Client: Which surface of the target does this antibody Fv cover? The target is a CGCGG family rSAM-modified RiPP protein from Bacilli, or possibly one domain of it.

Target sequence: MGNWSANLETEEYAADRNLILNDSVEAILETNPGNFVNLAVSEAHGNPDAYLVPFLEERFGTSIRIQFIDQCGCGGYVYRVFRQSAAM

Starting design: VH: QVQLVQSGAEVKKPGASVKVSCKASGYTFDLPQANWVRQAPGQGLEWMGEIYFNSGNAYYDEKFQGRVTMTRDTSISTAYMELSRLRSDDTAVYYCARYSLRKSYGLEYWGQGTTVTVSS VL: DIQMTQSPSFLSASVGDRVTITCRASQSIYSYLAWYQQKPEKAPKRLIYKASTLDSGVPSRFSGSGSGTEFTLTISSLQPEDFATYYCQQYYPFEWTFGQGTKLEIK

This is the structural model for those sequences.
């Protein structure tokens, strides 16, 4: 995938925080190096800064860069995750 | 390509400890973690735990809590697993396994295995 | 801990047969399941991830299906090199688990 957005705000995500975590990883893995994916996440499990950002940083380290973009009109959170190109 | 090379076979007595190493070579930039899986003779695969290279945090199956320690050295792309208070039913082949940040999950790369024999 | 149960534990079949191995999770793991093949004296080899995605270089006679709690691995026309032990593995929560294995032997 080039640049795209993943909607993680649907009802099944509100019911299961672990699904947000695992589907975020999958979305990043589907994103081509040098591109980004926007992760749209509701406030159903609190601010994703507390659980999602540390989780992704542990798994991906410096291969990604996470930027908080803004809240969508419904009060959800949008994180732009840049997938870094290979060093070589 | 990516290769995982483990340390050699070990023979230990009950009560001792063993530390197995697993060095990654080739393109290792995108290997975020290492897993340890063991297999007793004639038995199935048993996941022991994982360690993340970025944080140094390890997460263990509850069966091994208190006896296993997983560490890593990022400068040489090497993971370590130490199992203490060995007993005869710890006799097994110990595998390290890793996945890349490519479009996959599960355990893509496996080491050759390290035979640990625990006998009196 | 999520329990993974494979059936059958042992399967005898002939070259050319279609075989199906099932794996059941004790709770929903959605599609976060992988299948591995292991031959004697060798490390396991991943065949399938995300329940149904074939790994690179895996023959198309292998297929996976299922989601939630029930999953299947199918070999559409068994070849001599397919006689091995097969494992499912869930990777949904933090503590991953394997099924107990299915040994596939020649009839």
């Amino acid at each position: 995938m080039g640049n795209w957005s993943a909607n993680l705000e649907t009802e099944e995500y509100a019911a299961d925080r672990n699904l947000i975590l695992n589907d975020s990883v999958e979305a990043i893995l589907e994103t081509n190096p040098g591109n980004f994916v926007n992760l749209a996440v509701s406030e159903a499990h609190g601010n994703p800064d507390a659980y999602l950002v540390p989780f992704l940083e542990e798994r991906f380290g410096t291969s990604i860069r996470i930027q908080f973009i803004d809240q969508c009109g419904c009060g959800g959170y949008v994180y732009r995750v840049f997938r870094q190109s290979a060093a070589m | 390509q990516v290769q995982l090379v483990q340390s050699g076979a070990e023979v230990k007595k009950p009560g001792a400890s063993v530390k197995v190493s697993c060095k990654a070579s080739g393109y290792t930039f995108d290997l975020p973690q290492a897993n340890w899986v063991r297999q007793a003779p004639g038995q199935g695969l048993e996941w022991m735990g994982e360690i993340y290279f970025n944080s140094g945090n390890a997460y263990y199956d509850e069966k091994f809590q208190g006896r296993v320690t997983m560490t890593r050295d990022t400068s040489i792309s090497t993971a370590y697993m130490e199992l203490s208070r060995l007993r005869s039913d710890d006799t097994a082949v110990y595998y390290c396994a890793r996945y890349s940040l490519r479009k996959s999950y599960g355990l893509e790369y496996w080491g050759q295995g390290t035979t640990v024999t625990v006998s009196s | 801990d999520i329990q993974m149960t494979q059936s059958p534990s042992f399967l005898s079949a002939s070259v050319g047969d279609r075989v199906t191995i099932t794996c059941r999770a004790s709770q929903s793991i959605y599609s976060y399941l992988a299948w591995y093949q292991q031959k004697p004296e060798k490390a396991p080899k991943r065949l399938i991830y995300k329940a149904s995605t074939l790994d690179s270089g895996v023959p198309s006679r292998f297929s996976g299906s299922g989601s939630g709690t029930e999953f299947t691995l199918t070999i559409s026309s068994l070849q001599p090199e397919d006689f091995a032990t097969y494992y499912c593995q869930q990777y949904y929560p933090f503590e991953w688990t394997f099924g107990q294995g299915t040994k596939l032997e020649i009839k």

Consultant: It covers a mostly helical surface with adjoining loops, where acidic side chains lie among hydrophobic ones. Every structure and binding outcome here is a computational prediction, not a measurement. Numbering runs sequentially along each chain, without an antibody scheme, and residues marked heavy or light belong to the binder.

Client: How would you classify the first step, heavy p.Asn54Lys in CDR-H2?

Consultant: As affinity-reducing in the prediction. Heavy Asn54 hydrogen-bonds to the backbone of target Glu58 and rests against target Gly61. Lysine cannot be placed reliably, which suggests that a long, charged side chain suits this spot less well than a neutral amide.

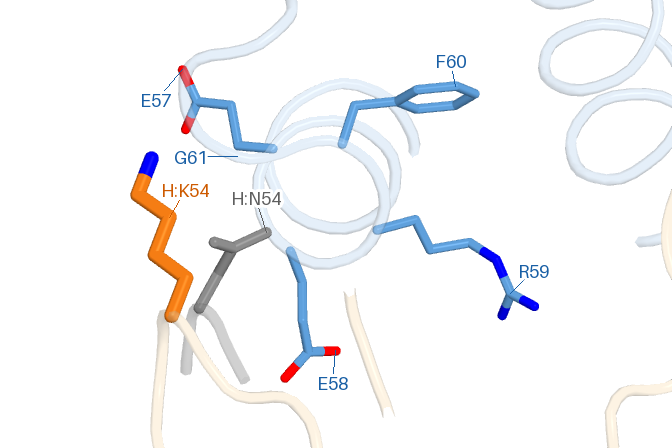
Heavy p.Asn54Lys beside target Glu57 to Gly61, with the old side chain gray, the new one orange and target residues blue. Dashes in these pictures mark polar contacts in a single prediction; a bond that most other predictions lack is treated as absent in the text.

Client: What verdict would you give its neighbour, heavy p.Ser55Thr?

Consultant: Favourable; predicted binding goes up, and the substitution is carried forward. Serine and threonine both touch target Glu58 and hydrogen-bond to it, so the contacts do not explain the gain. Threonine's extra methyl may help orient the hydroxyl.

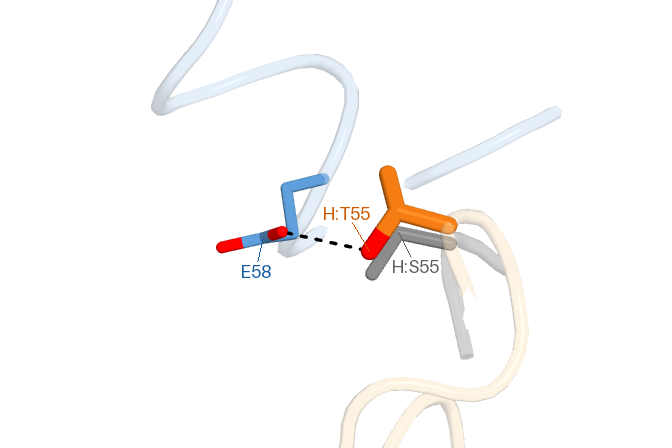
Heavy p.Ser55Thr with target Glu58.

Client: Should heavy p.Leu101Phe, in CDR-H3, be expected to gain binding?

Consultant: No, it loses predicted binding against the best design so far. Heavy Leu101 lies against target Leu29 and Phe60, and its backbone hydrogen-bonds to target Arg83. Phenylalanine keeps target Phe60 and reaches Ser63, but gives up Leu29 and the backbone bond. Light Tyr30 also loses its hydrogen bond to target Asp16. The ring is probably too bulky to sit as leucine does.

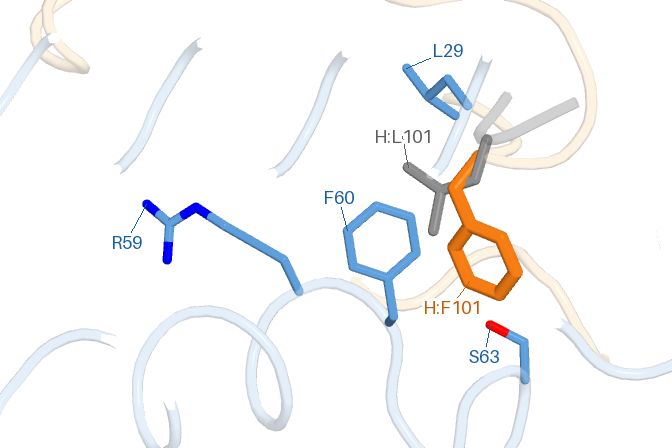
Heavy p.Leu101Phe among target Leu29, Arg59, Phe60 and Ser63.

Client: Which class does heavy p.Tyr52Phe, in CDR-H2, fall into?

Consultant: Neutral for predicted affinity, so tyrosine stays. Both rings lie against target Glu58 and Arg59, but phenylalanine lacks the hydrogen bond to Arg59. The ring's packing seems to matter more than its hydroxyl.

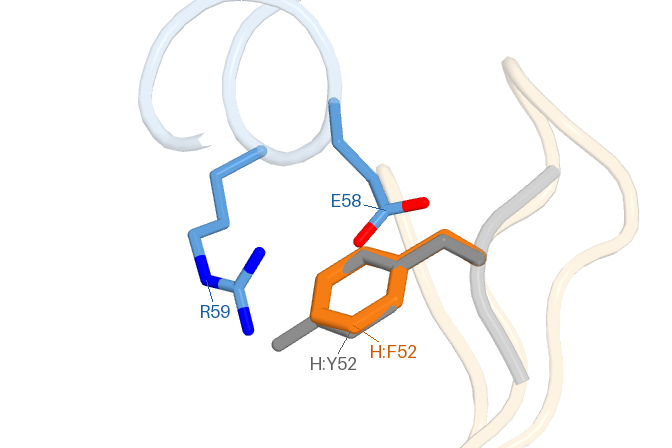
Heavy p.Tyr52Phe with target Glu58 and Arg59.

Client: What is your verdict on light p.Phe94Asn, in CDR-L3?

Consultant: Unfavourable; modelled binding goes down. Light Phe94 contacts target Asn18, Leu21 and Phe55, whereas asparagine hydrogen-bonds to target Arg59. That polar contact apparently fails to repay the loss of a ring covering a largely hydrophobic patch.

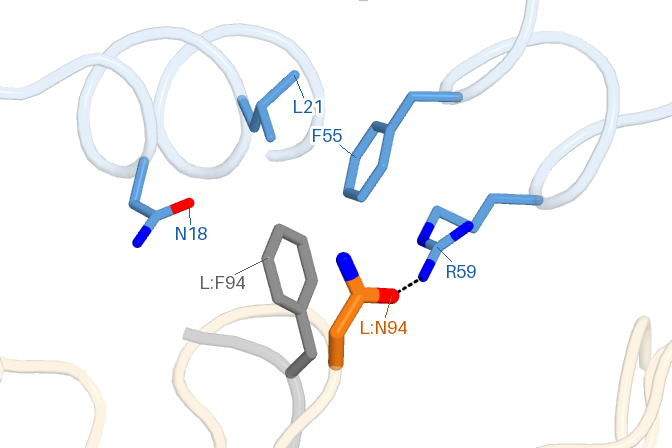
Light p.Phe94Asn with target Asn18, Leu21, Phe55 and Arg59.

Client: Is heavy p.Tyr105Ile, in CDR-H3, a predicted gain-of-binding variant?

Consultant: Yes, the predicted gain is large, and it becomes the best design so far. Going into this step, heavy Tyr105 has no consistent contact with the target. Isoleucine only grazes target Asn22, Val25 and Leu29, while light Pro93 gains contact with target Asn22. Such faint contacts hardly explain so large a change. Removing the bulky ring may let the surrounding loops settle better.

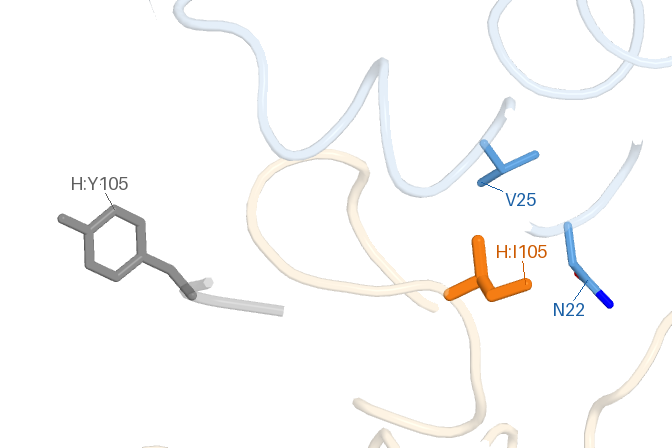
Heavy p.Tyr105Ile near target Asn22 and Val25, with the old binder laid onto the new pose.

Client: How do you classify heavy p.Ile105Leu at the same position?

Consultant: As reducing computed affinity, so isoleucine stays. Leucine presses more firmly on target Val25 and Leu29, but light Phe94 loses contact with target Asn18. Moving the branch farther from the backbone may disturb the wider fit. Closer local packing need not improve the whole interface.

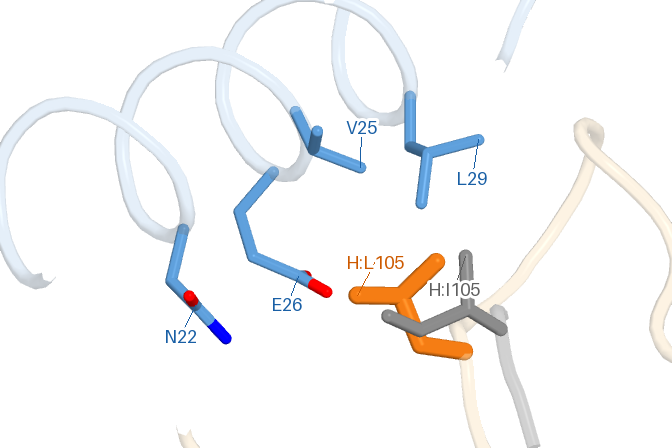
Heavy p.Ile105Leu with target Asn22, Val25, Glu26 and Leu29.

Client: How do you judge heavy p.Asn54Leu?

Consultant: Unfavourably; predicted binding falls. Leucine touches target Glu58, but its side chain cannot make asparagine's hydrogen bond to that backbone. Light Phe94 again loses target Asn18. The side chains are similar in size, so lost polarity is the likelier cause.

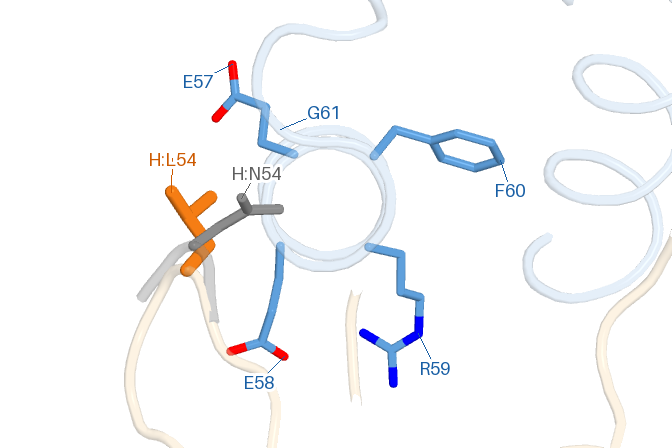
Heavy p.Asn54Leu beside target Glu57 to Gly61.

Client: Should heavy p.Phe29Tyr, in CDR-H1, count as a gain?

Consultant: No, predicted binding is neutral, and phenylalanine stays. Heavy Phe29 touches target Ala86 and Ala87, near the end of the chain. Tyrosine keeps only Ala87, and light Pro93 loses target Asn22. The added hydroxyl finds no partner on the target, and the lost contacts appear to matter little.

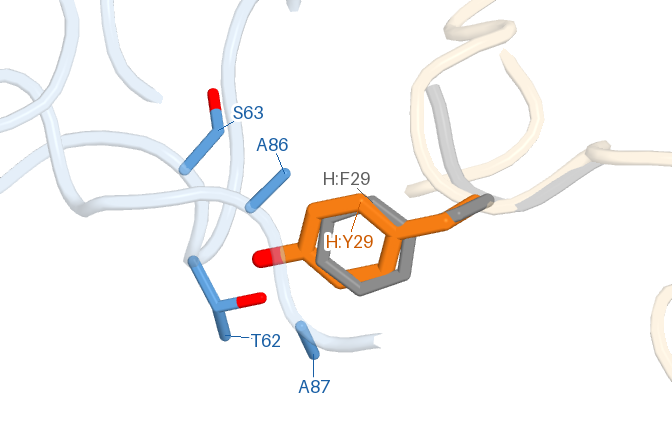
Heavy p.Phe29Tyr with target Thr62, Ser63, Ala86 and Ala87.

Client: Where would you place heavy p.Thr55Asn?

Consultant: Among the substitutions predicted to reduce affinity. Like threonine, asparagine touches target Glu58 and hydrogen-bonds to it, so the contacts leave the loss unexplained. An amide may meet the carboxylate with poorer geometry than a short hydroxyl side chain does.

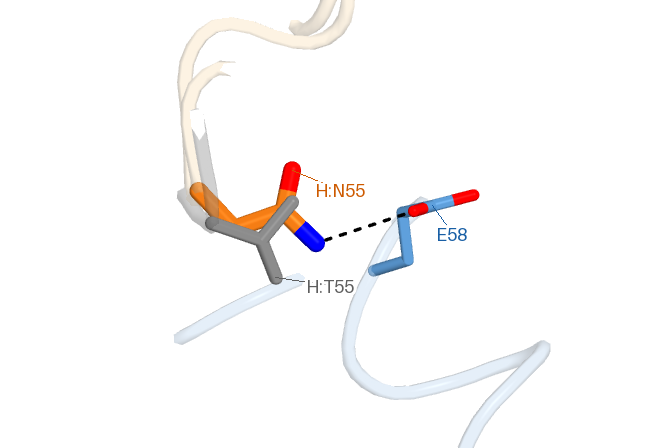
Heavy p.Thr55Asn with target Glu58.

Client: What verdict does light p.Tyr91Ser, in CDR-L3, receive?

Consultant: Strongly unfavourable; computed binding drops a long way. Both residues merely brush target Asn22. Elsewhere, heavy Ser104 gains a hydrogen bond to target Glu26 and light Lys50 a salt bridge to target Glu30, so the contacts do not account for the drop. The tyrosine ring may support the binder's own loops in a way that serine cannot.

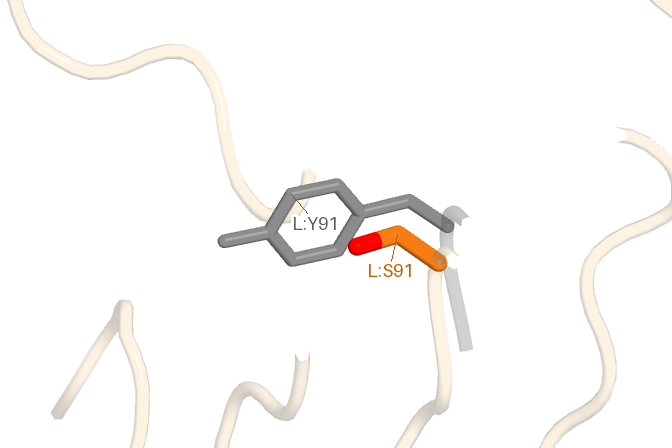
Light p.Tyr91Ser, with no target residue near enough to be drawn.

Client: Would heavy p.Thr55Val be expected to gain binding?

Consultant: No, it loses a great deal of predicted binding. Threonine contacts and hydrogen-bonds to target Glu58, while valine has no dependable placement. Valine is nearly the same shape, with a methyl replacing the hydroxyl, which points to the hydroxyl as the important feature.

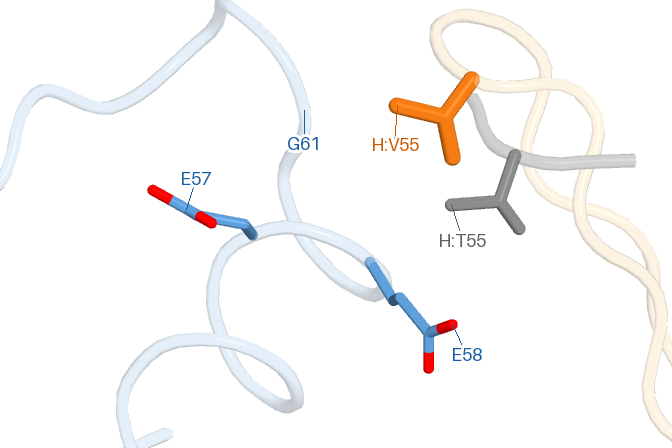
Heavy p.Thr55Val near target Glu57, Glu58 and Gly61.

Client: How would you classify heavy p.Asn54Gln?

Consultant: As neutral for modelled affinity, so asparagine stays. Glutamine rests on target Gly61 and lacks the hydrogen bond to the backbone of target Glu58. That bond alone therefore cannot explain why lysine and leucine fare worse. A neutral, polar amide may be what this position prefers.

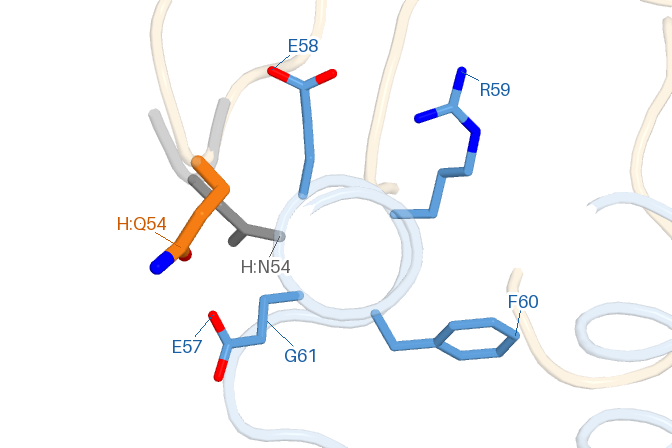
Heavy p.Asn54Gln beside target Glu57 to Gly61.

Client: And the verdict on light p.Pro93Leu, in CDR-L3?

Consultant: Favourable; predicted binding rises, and leucine is carried forward. Proline touches target Asn18 and Asn22, and leucine only Asn18. Heavy Ile105 now settles against target Leu29, and the backbone of light Tyr92 hydrogen-bonds to target Asn22, while light Phe94 leaves target Asn18, Leu21 and Phe55. Releasing proline's constraint on the backbone may allow a rearrangement worth more than those lost contacts.

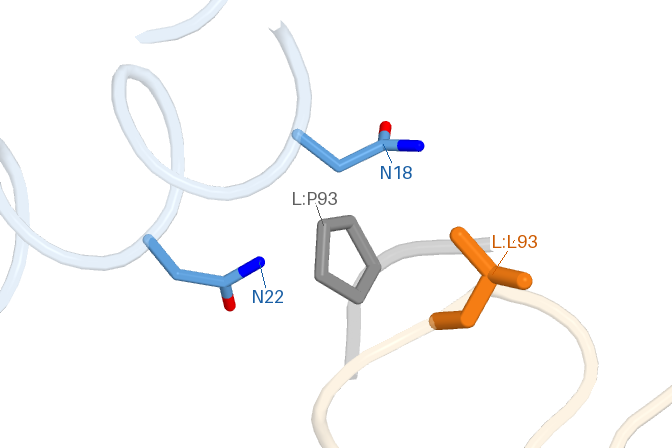
Light p.Pro93Leu with target Asn18 and Asn22.

Client: Does heavy p.Thr55Ile qualify as a gain?

Consultant: No, predicted binding falls steeply. Isoleucine still touches target Glu58 but loses threonine's hydrogen bond. Heavy Asn54 also loses its bond to that residue's backbone, and light Lys50 its salt bridge with target Glu26. As with valine, a purely hydrocarbon side chain seems a poor partner for the carboxylate.

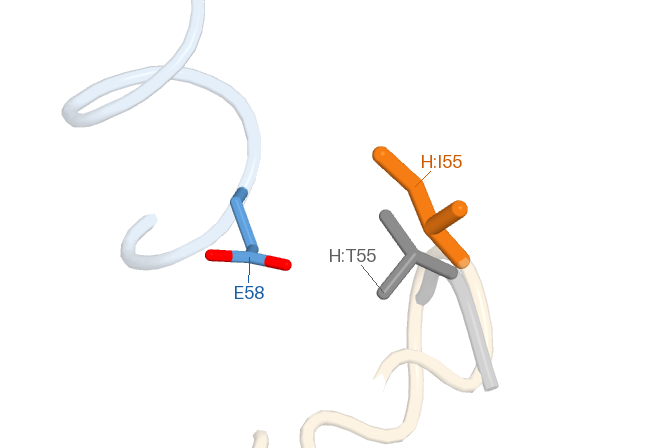
Heavy p.Thr55Ile with target Glu58.

Client: Which class fits light p.Tyr92Asn, in CDR-L3?

Consultant: Strongly affinity-reducing, by prediction. Light Tyr92 lies across target Asn18, Leu19 and Asn22. It hydrogen-bonds to target Asp16 and the backbone of target Leu19, and its own backbone bonds to target Asn22. Asparagine offers only a hydrogen bond to Asn22. It is probably too short to cover the helix and reach the aspartate in the adjoining loop.

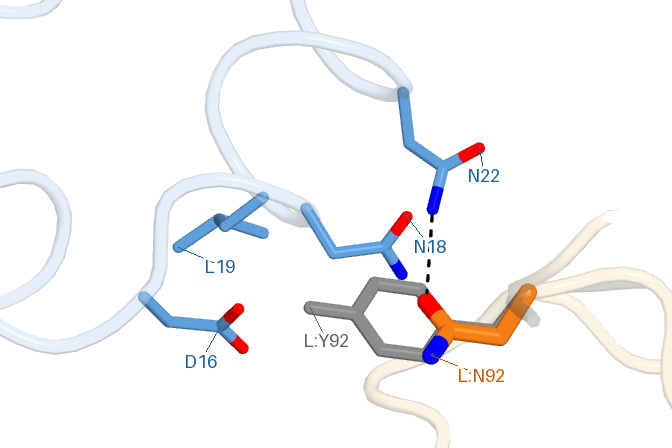
Light p.Tyr92Asn with target Asp16, Asn18, Leu19 and Asn22.

Client: What verdict would you give heavy p.Thr55Ser?

Consultant: Neutral; predicted binding is flat, and threonine stays. Serine keeps both the contact and the hydrogen bond with target Glu58, though heavy Asn54 loses a bond to the backbone of target Glu57. Threonine's earlier advantage does not show in this changed background, so the shared hydroxyl looks more important than the methyl.

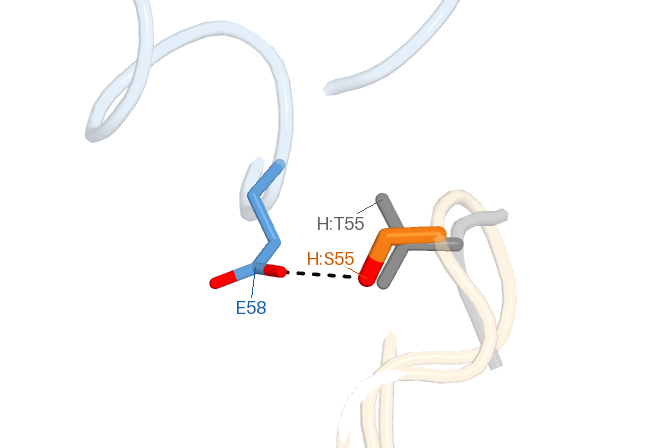
Heavy p.Thr55Ser with target Glu58.

Client: Which design is best overall?

Consultant: The one carrying heavy p.Ser55Thr/p.Tyr105Ile and light p.Pro93Leu, which is predicted to bind far better than the start and has a confidently modelled interface.

Its sequence is: VH: QVQLVQSGAEVKKPGASVKVSCKASGYTFDLPQANWVRQAPGQGLEWMGEIYFNTGNAYYDEKFQGRVTMTRDTSISTAYMELSRLRSDDTAVYYCARYSLRKSIGLEYWGQGTTVTVSS VL: DIQMTQSPSFLSASVGDRVTITCRASQSIYSYLAWYQQKPEKAPKRLIYKASTLDSGVPSRFSGSGSGTEFTLTISSLQPEDFATYYCQQYYLFEWTFGQGTKLEIK

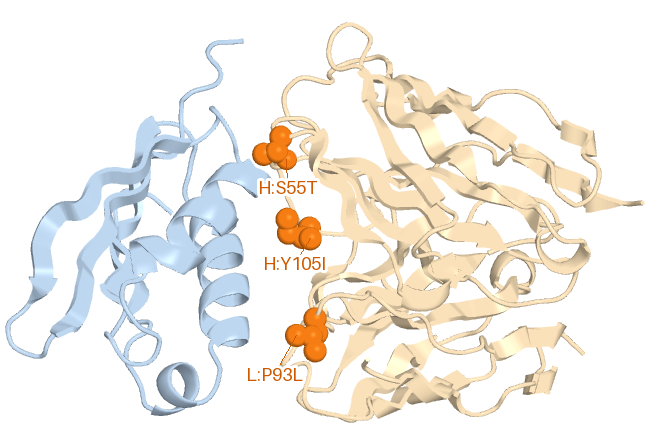
The whole final complex, with the target pale blue, the binder pale orange and side chains that differ from the start as orange spheres.

Client: So what does this target want from a binder?

Consultant: Around target Glu58, the predictions favour hydrogen-bond donors. Heavy position 55 does best with a small hydroxyl side chain and heavy 54 with a neutral amide, while either tyrosine or phenylalanine serves at heavy 52. Heavy Asn57 and Tyr59 also bond to that glutamate, though no step tests them.

Along target Asp16 to Asp23, they favour aromatic side chains, notably light Tyr92, with untested contacts from light Tyr30 and Tyr32. Light Tyr91 is worth keeping despite its faint contact, and leucine is preferred to proline at light 93. Light Phe94 beats asparagine, though that comparison precedes the rearrangement of its contacts. Near target Val25, Leu29 and Phe60, they favour aliphatic side chains of a particular shape: leucine at heavy 101 and isoleucine at heavy 105.

The predictions argue against phenylalanine at heavy 101, tyrosine or leucine at heavy 105, lysine or leucine at heavy 54, and asparagine at heavy 55. They also strongly disfavour valine or isoleucine at heavy 55, and trading light Tyr91 or Tyr92 for a small polar residue.